Side-chain edits in a minibinder against a serine hydrolase domain

The target was a serine hydrolase domain-containing protein from Actinomycetes.

Target sequence, possibly a single domain: MDAINVLALHGYHGSAQILRRQLHPVAAALPATINLTYVDAPSLSRGDFGWWHEGFSGWERTRDWVIDLAARQHFHGVIGFSQGAALAGLLTAVQETAPDPGAEEAGRRLGFGFAVMIGGFTSDAPQHGQLFTRPLTTASLHVTGAADSIVPMRDSLRLADRFADPVVLRHGGGHVIPADREVVGRIVDFVSGQAASRLGASARSGGRGDA

Starting binder: SEDEEIIEVLEMILDGEEPPKEALEKAHKFAVKRIKAAIEAGLYDESAKKALKKATKNPRKAIKFAAFAAVQNGDDPEFAELVKELLRKKGILF

Folding the sequences together gives this model.
């Protein structure tokens, strides 16, 4: 049985190691068949510490970098925190909405079956307008904190509104990945349920639909 | 307080203003100290660590890094809360 791989995207001025620590409660509770792959933004080795900067400067380079990464390793899902959650939302839009034939094929290489966005926000930038013309059908979980003063709950809910069938999980904390057992359990249940659906889809011709 | 002085410098940097030289130097020293602590805590791999050490020579980069990193990793909750308040005041999302 093949493992389920989930791409993990850190926040602005974060790192793979920081996100690994922040996601530890979730990772520790996931089935062993589900692996989180933590990546550093390529900008870190160049001394630029983000997926993009003001005005989404660098967005296209980041998009193309993730597409190239996904071409070398299949990711069944994506999980992101803060700017990384915003990136997950944008990448989900890219894989579903291509402005031209070449971009459509490249975006399909992402192949995310689900997205978890913790403290995420959407883009109203003109260069992203074509990405959000139709509700996104990728399964999504949106985690938002009532005390989040960096990405207020309203901004995370605006991101959720880009999706056709979003699951929204509210917690009482701030701009954090929640470590509370109940909240962690609901994140784990979503990821595990989506992982099982992806494995079931791969085996569908032999199994699902017989009942 | 020292944290409040750093926040004033950060606000000027975010506004595109030139902070007074003495204030900028103080904030820079503060930022370098925090960045060194984060490196020692194992928060960055070797390539990021090398790039970060180089970036600390630029006062504006170092100060912004220390502030945003405090928010992301929560190492200094009092300073992080001041940074969060500033970012909220300015409506800044990254």
């Amino acid at each position: 049985m093949d493992a389920i791989n989930v791409l993990a995207l850190h926040g602005y001025h974060g790192s793979a190691q920081i996100l690994r620590r922040q996601l530890h409660p979730v990772a520790a509770a996931l089935p062993a068949t589900i692996n989180l792959t933590y990546v550093d933004a390529p900008s870190l080795s160049r001394g630029d510490f983000g997926w993009w900067h003001e005005g989404f400067s660098g967005w296209e380079r980041t998009r193309d970098w993730v597409i190239d990464l996904a071409a070398r390793q299949h990711f069944h899902g994506v999980i992101g925190f803060s700017q990384g959650a915003a990136l997950a939302g944008l990448l989900t839009a890219v894989q579903e909405t291509a402005p031209d034939p070449g971009a459509e094929e490249a975006g399909r290489r992402l192949g995310f079956g689900f997205a978890v966005m913790i403290g995420g926000f959407t883009s109203d930038a003109p260069q992203h307008g074509q990405l959000f013309t139709r509700p996104l059908t990728t399964a999504s979980l949106h985690v938002t904190g009532a005390a989040d003063s960096i990405v207020p709950m309203r901004d995370s809910l605006r991101l959720a509104d880009r999706f056709a069938d979003p699951v929204v999980l509210r917690h009482g904390g701030g701009h954090v990945i929640p470590a509370d057992r109940e909240v962690v359990g609901r994140i784990v249940d979503f990821v595990s349920g989506q992982a099982a659906s992806r494995l079931g889809a791969s085996a569908r011709s032999g199994g699902r639909g017989d009942a | 307080s020292e944290d409040e002085e750093i926040i004033e410098v950060l606000e000027m940097i975010l506004d595109g203003e030139e902070p007074p030289k003495e204030a900028l130097e103080k904030a820079h020293k503060f930022a370098v100290k925090r960045i060194k602590a984060a490196i020692e805590a194992g928060l960055y791999d070797e390539s990021a660590k090398k790039a970060l050490k180089k970036a600390t020579k630029n006062p504006r980069k170092a100060i912004k890094f220390a502030a945003f990193a405090a928010v992301q990793n929560g190492d200094d909750p009092e300073f992080a809360e001041l940074v969060k308040e500033l970012l909220r005041k300015k409506g800044i999302l990254f």

Structures and outcomes alike were computed rather than measured, with each effect judged by comparing predicted interfaces.

1. The first mutant changed the binder's L to F at position 52, and it ranked lower than the start. Both side chains lay against target F49 from helix 3, but nearby binder A48 lost target L44. Despite new contacts elsewhere, the larger ring may have shifted this helix unfavorably.

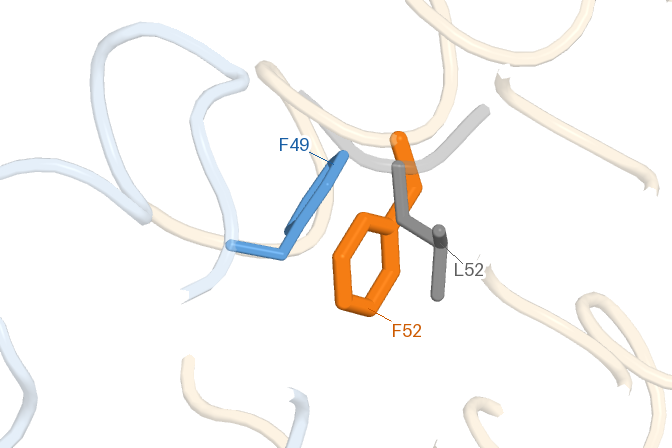
L to F at position 52 beside target F49, with the old side chain gray, the new one orange and target residues blue. Here and below, any dashes link polar atoms that lie close in one sampled model; only those that persist from model to model count as bonds in the text.

2. Combining L to M at position 43, S to L at position 47 and K to R at position 84 made predicted binding much weaker. Binder loop residue M43 kept target S15 and I18 but no longer rested on R21. Binder L47 found no steady partner, while R84 still met target I150. Poorer loop packing was one plausible cause.

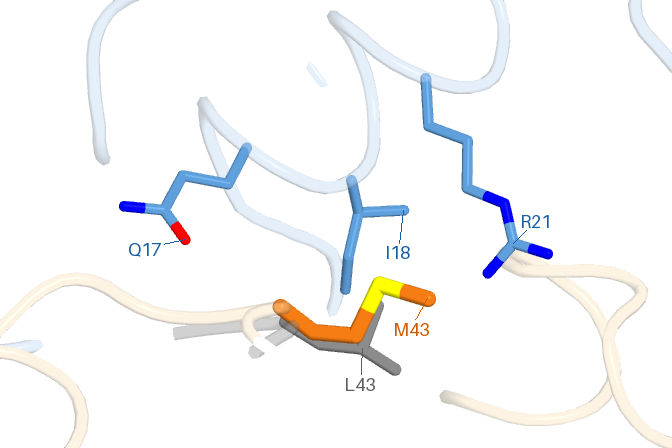
L to M at position 43, with target Q17, I18 and R21.

3. With Y to F at position 44, A to Y at position 51 and F to T at position 94, computed binding went down sharply. The original residues had touched target S15 and I18, S45, and Y12, respectively. The mutant could not be placed reliably, so its contacts offered no explanation.

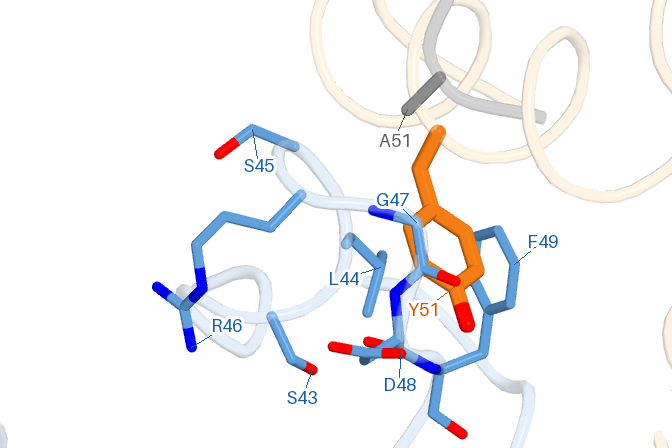
A to Y at position 51, overlaid on the earlier pose near target L44, S45 and F49.

4. This mutant carried G to L at position 42, Y to F at position 44 and F to Y at position 68, and ranked far lower. Binder G42 had grazed target Q17 and R21, and binder F68 had covered target Y12 and H13. Again no trustworthy pose emerged. Both unplaced mutants lacked the binder's Y44 hydroxyl, but that edit was never tested alone.

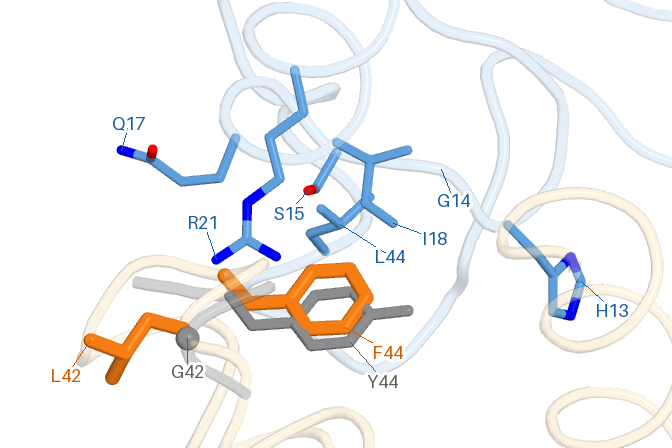
Y to F at position 44 and G to L at position 42, overlaid on the earlier pose near target S15, I18 and R21.

5. A single edit, Q to E at position 72, was expected to enhance affinity and became the running best. This helix 4 residue kept its backbone hydrogen bond to target Q22, and traded packing against target G11 and Y12 for hydrogen bonds to target S82 and H175. A carboxylate is a strong acceptor, which probably suited those polar side chains.

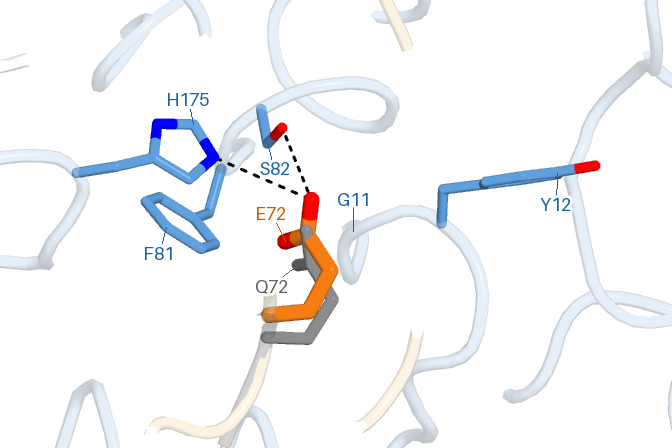
Q to E at position 72, with target G11, Y12, S82 and H175.

6. Next came A to S at position 48, A to I at position 55 and F to M at position 94, which together were expected to hurt. Binder I55 added target G47, but binder S48 loosened from target L44 and binder M94 missed target I150. The salt bridge from binder K61 to target D48 also went, as did the bond from binder E72 to target S82.

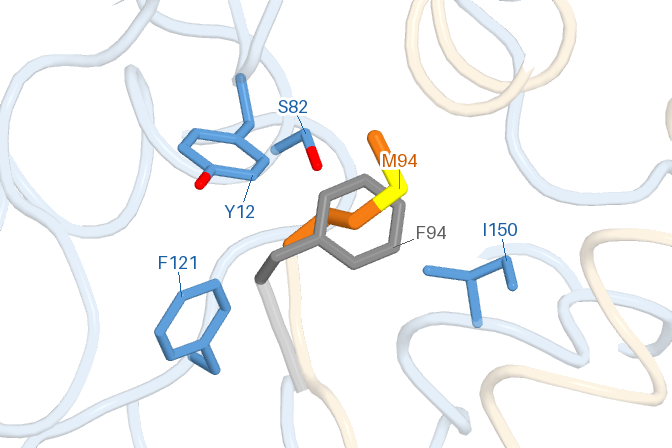
F to M at position 94, with target Y12, F121 and I150.

7. Changing K to L at position 64, F to Y at position 68 and E to Y at position 72 weakened predicted binding. Binder L64 had no stable contact, and Y68 kept the old ring's partners. Binder Y72 lay against target Y12, I150 and H175 without the glutamate's hydrogen bonds, suggesting that bulk was a poor substitute for them.

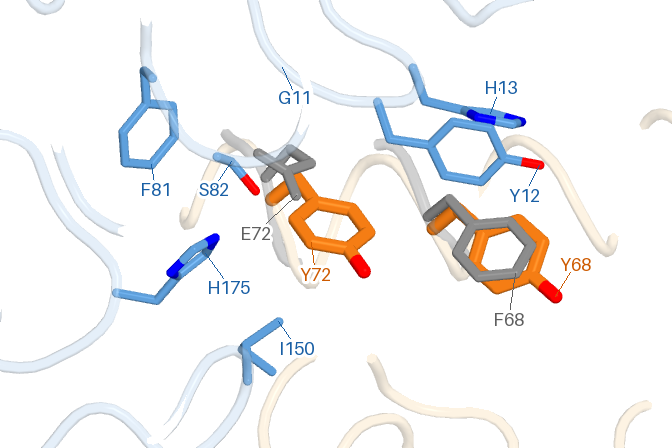
E to Y at position 72 and F to Y at position 68, with target Y12, H13, S82 and H175.

8. The edits L to K at position 43, K to R at position 84 and F to I at position 94 were expected to reduce affinity greatly. Binder K43 put a positive charge beside target R21, where leucine had packed, and binder I94 lost target I150. Repulsion and thinner packing may have outweighed a new salt bridge from binder K64 to target E54.

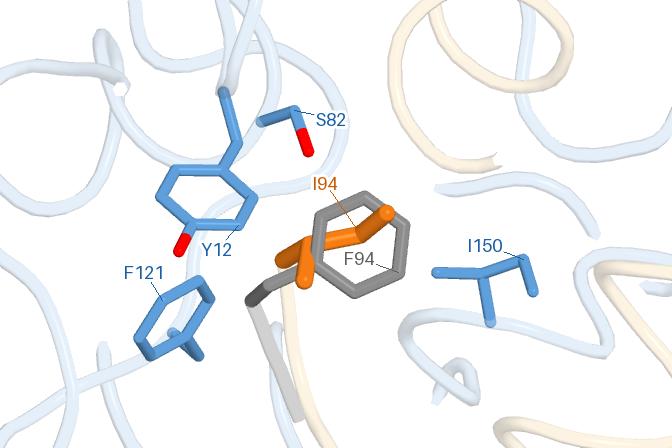
F to I at position 94, with target Y12, F121 and I150.

9. Tried alone, F to M at position 94 ranked lower. The binder's last residue still reached target Y12 and I150, but its neighbor L93 came away from target F121 and V151. The rigid ring may have seated the tail better than flexible methionine did.

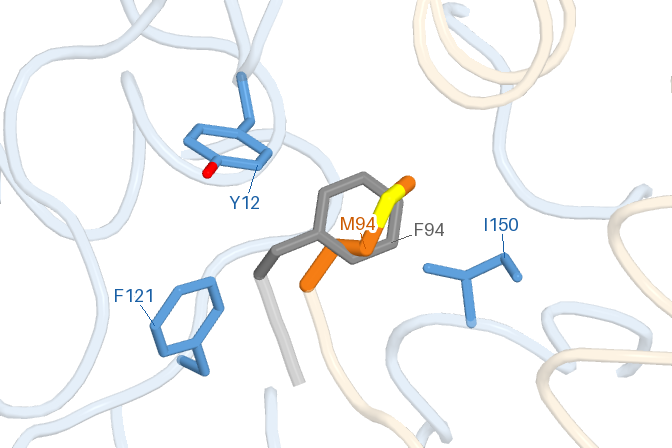
F to M at position 94 among target Y12, F121 and I150.

10. With F to A at position 94, computed binding fell steeply. Alanine gave up target Y12 and I150 and only brushed P152, while binder L93 moved from target F121 and V151 to I150. This patch appeared to need a large hydrophobic side chain.

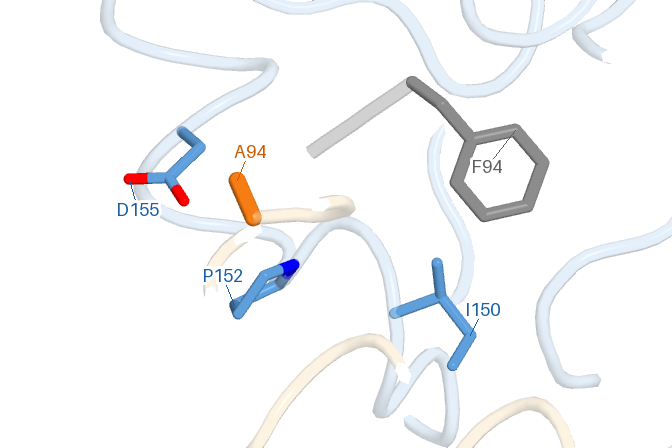
F to A at position 94, with the old binder overlaid on the new pose near target I150, P152 and D155.

11. A mutant with L to R at position 43, K to A at position 61 and A to M at position 69 ranked much lower. Binder R43 kept leucine's contacts but brought like charge close to target R21. Binder A61 could form neither the salt bridge to target D48 nor the bond to the G47 backbone, and binder M69 only skimmed target H13. Either charge change could have contributed.

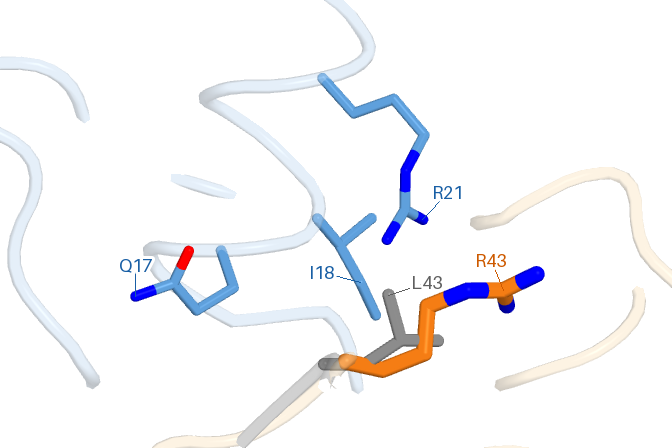
L to R at position 43, with target Q17, I18 and R21.

12. After A to I at position 55, K to E at position 84 and L to Y at position 93, computed binding went up, and all three entered the running best. Binder I55 spanned target G47 and F49, while E84 in binder helix 5 kept target I150 and hydrogen-bonded to S149. Binder Y44 also gained target H13 and F49. Together these apparently outweighed looser packing at position 93 and the loss of binder K61's polar contacts.

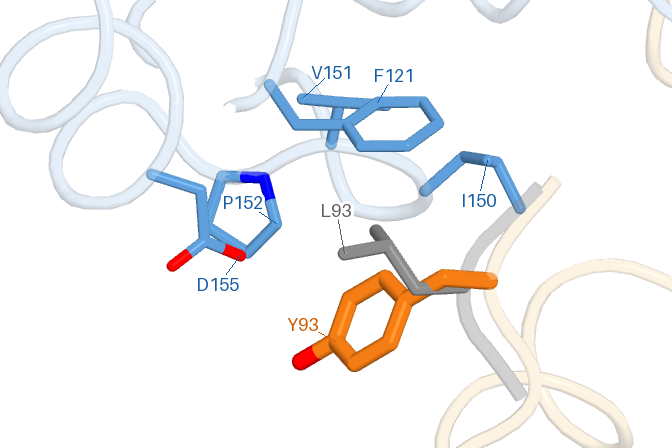
L to Y at position 93, with target F121, I150, V151, P152 and D155.

13. The set D to S at position 45, A to S at position 48 and N to E at position 73 was expected to hurt badly. Binder S45 replaced a like-charge pairing with a hydrogen bond to target D40, seemingly a benefit. However, binder S48 again loosened from target L44, and binder E73 lost the bond to the target's H13 backbone, perhaps because glutamate lacks asparagine's donor group.

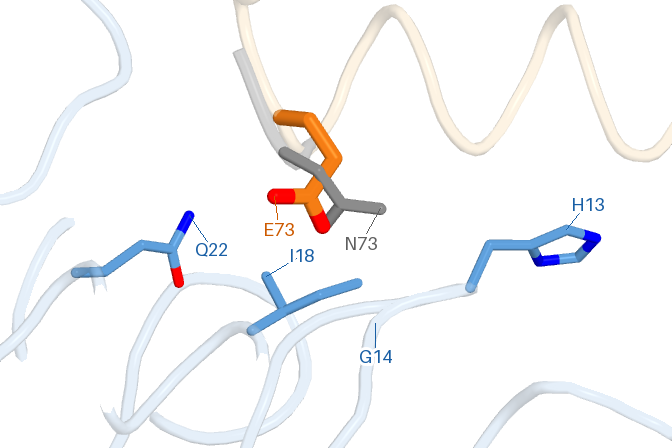
N to E at position 73, with target H13, G14, I18 and Q22.

14. Making S to D at position 47, E to K at position 84 and F to M at position 94 gave weaker predicted binding. Binder D47 stayed on target S45, but binder K84 lost the bond to target S149, and binder E72 lost those to target S82 and H175. New bonds from the binder's tail to target S82, Q83 and D155 evidently did not compensate.

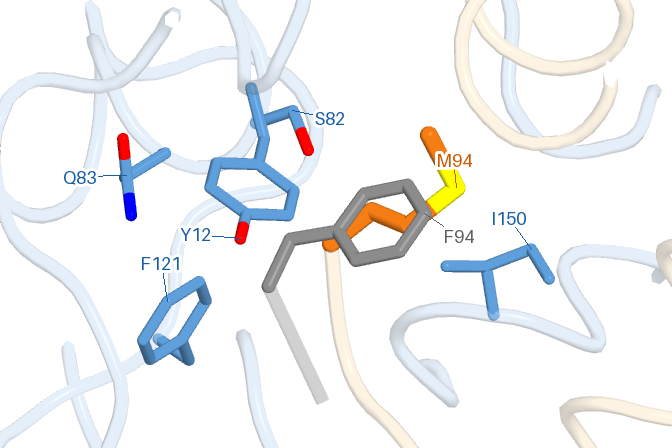
F to M at position 94, with target Y12, S82, Q83 and I150.

15. This mutant joined L to G at position 43, L to I at position 52 and E to Q at position 72, and it ranked far lower. Binder I52 and Q72 kept their predecessors' contacts, hydrogen bonds included. Binder G43 held its backbone bond to target S15 but had no side chain for I18 and R21, a likely cost, although removing the charge at position 72 may also have mattered.

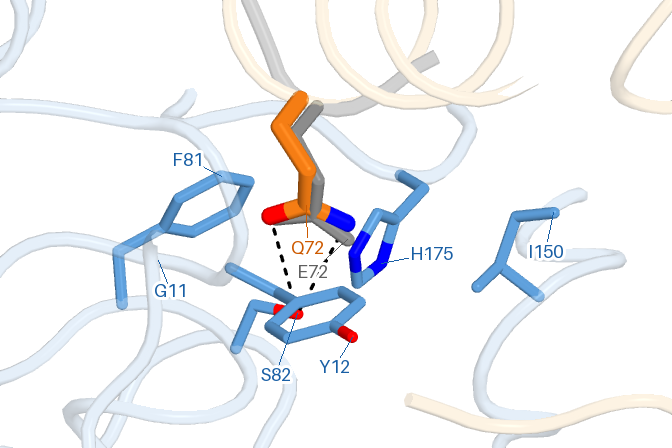
E to Q at position 72, with target Y12, S82 and H175.

16. Together, A to Q at position 69, G to K at position 74 and F to M at position 94 were expected to help, and this became the running best. Where glycine had lacked a steady partner, binder loop residue K74 bonded to the target's H175 backbone and leaned on V176. Binder Q69 made only glancing contact, and M94 retained target Y12 and I150. Since methionine alone had ranked lower earlier, lysine's reach was a plausible but unisolated source of the gain.

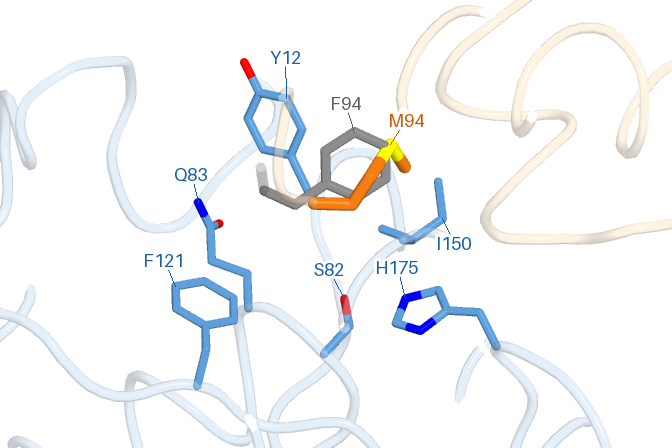
F to M at position 94, with target Y12, F121, I150 and H175.

17. With S to D at position 47, A to T at position 51 and Y to R at position 93, computed binding went down. Binder Y93 had by now settled against target F121 and hydrogen-bonded to D155; arginine made a salt bridge to D155 but lost the packing. Binder T51 gained the target's S45 backbone and F49, yet binder D47 eased off target S45 and binder I55 lost target G47. The added polar contacts may not have repaid the lost packing.

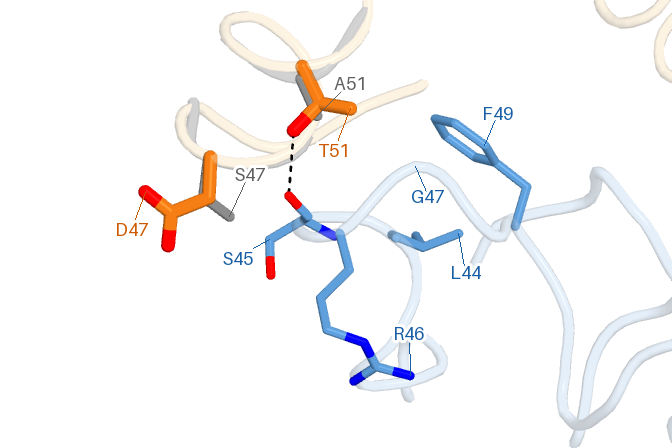
A to T at position 51 and S to D at position 47, with target S45, G47 and F49.

The best design overall was mutant 16, which ranked far higher than the start and had a confidently predicted interface. It carried forward I55, Q69, E72, K74, E84, Y93 and M94.

Final binder: SEDEEIIEVLEMILDGEEPPKEALEKAHKFAVKRIKAAIEAGLYDESAKKALKKITKNPRKAIKFAAFQAVENKDDPEFAELVEELLRKKGIYM

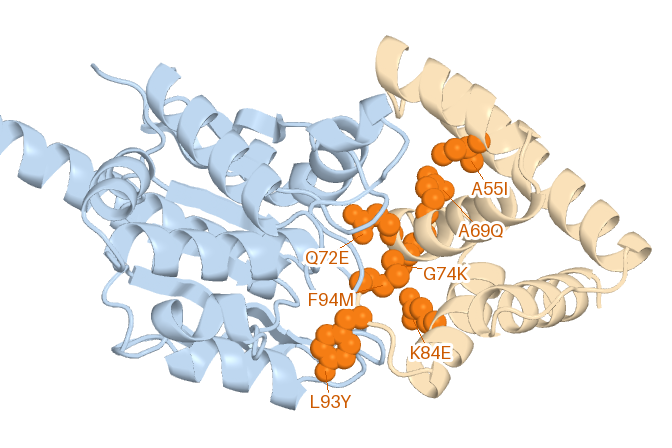
The final complex, with the target pale blue, the binder pale orange and side chains that differ from the start as orange spheres.

Against this target, the predictions favored broad hydrophobic packing with a few well-placed polar groups. Binder L43 covered target I18 and R21, and binder A48 met target L44. Binder L52, I55 and F65 gathered on target F49, while binder F68 lay on target Y12 and H13. Position 94 did best with a large nonpolar side chain against target Y12 and I150, and phenylalanine beat methionine in the direct comparison.

Among polar residues, glutamate at binder position 72 was the only gain isolated by a single edit, although its side-chain bonding had shifted to the target's G11 backbone in the final model. Binder K74 near target H175, binder E84 near target I150 and binder Y93 between target F121 and D155 were favored only in combinations.

The predictions disfavored alanine at position 94 and phenylalanine at position 52. With less certainty, because other edits came along, they also argued against positive charge or glycine at position 43, serine at position 48, tyrosine at position 72 and removal of the binder's Y44 hydroxyl.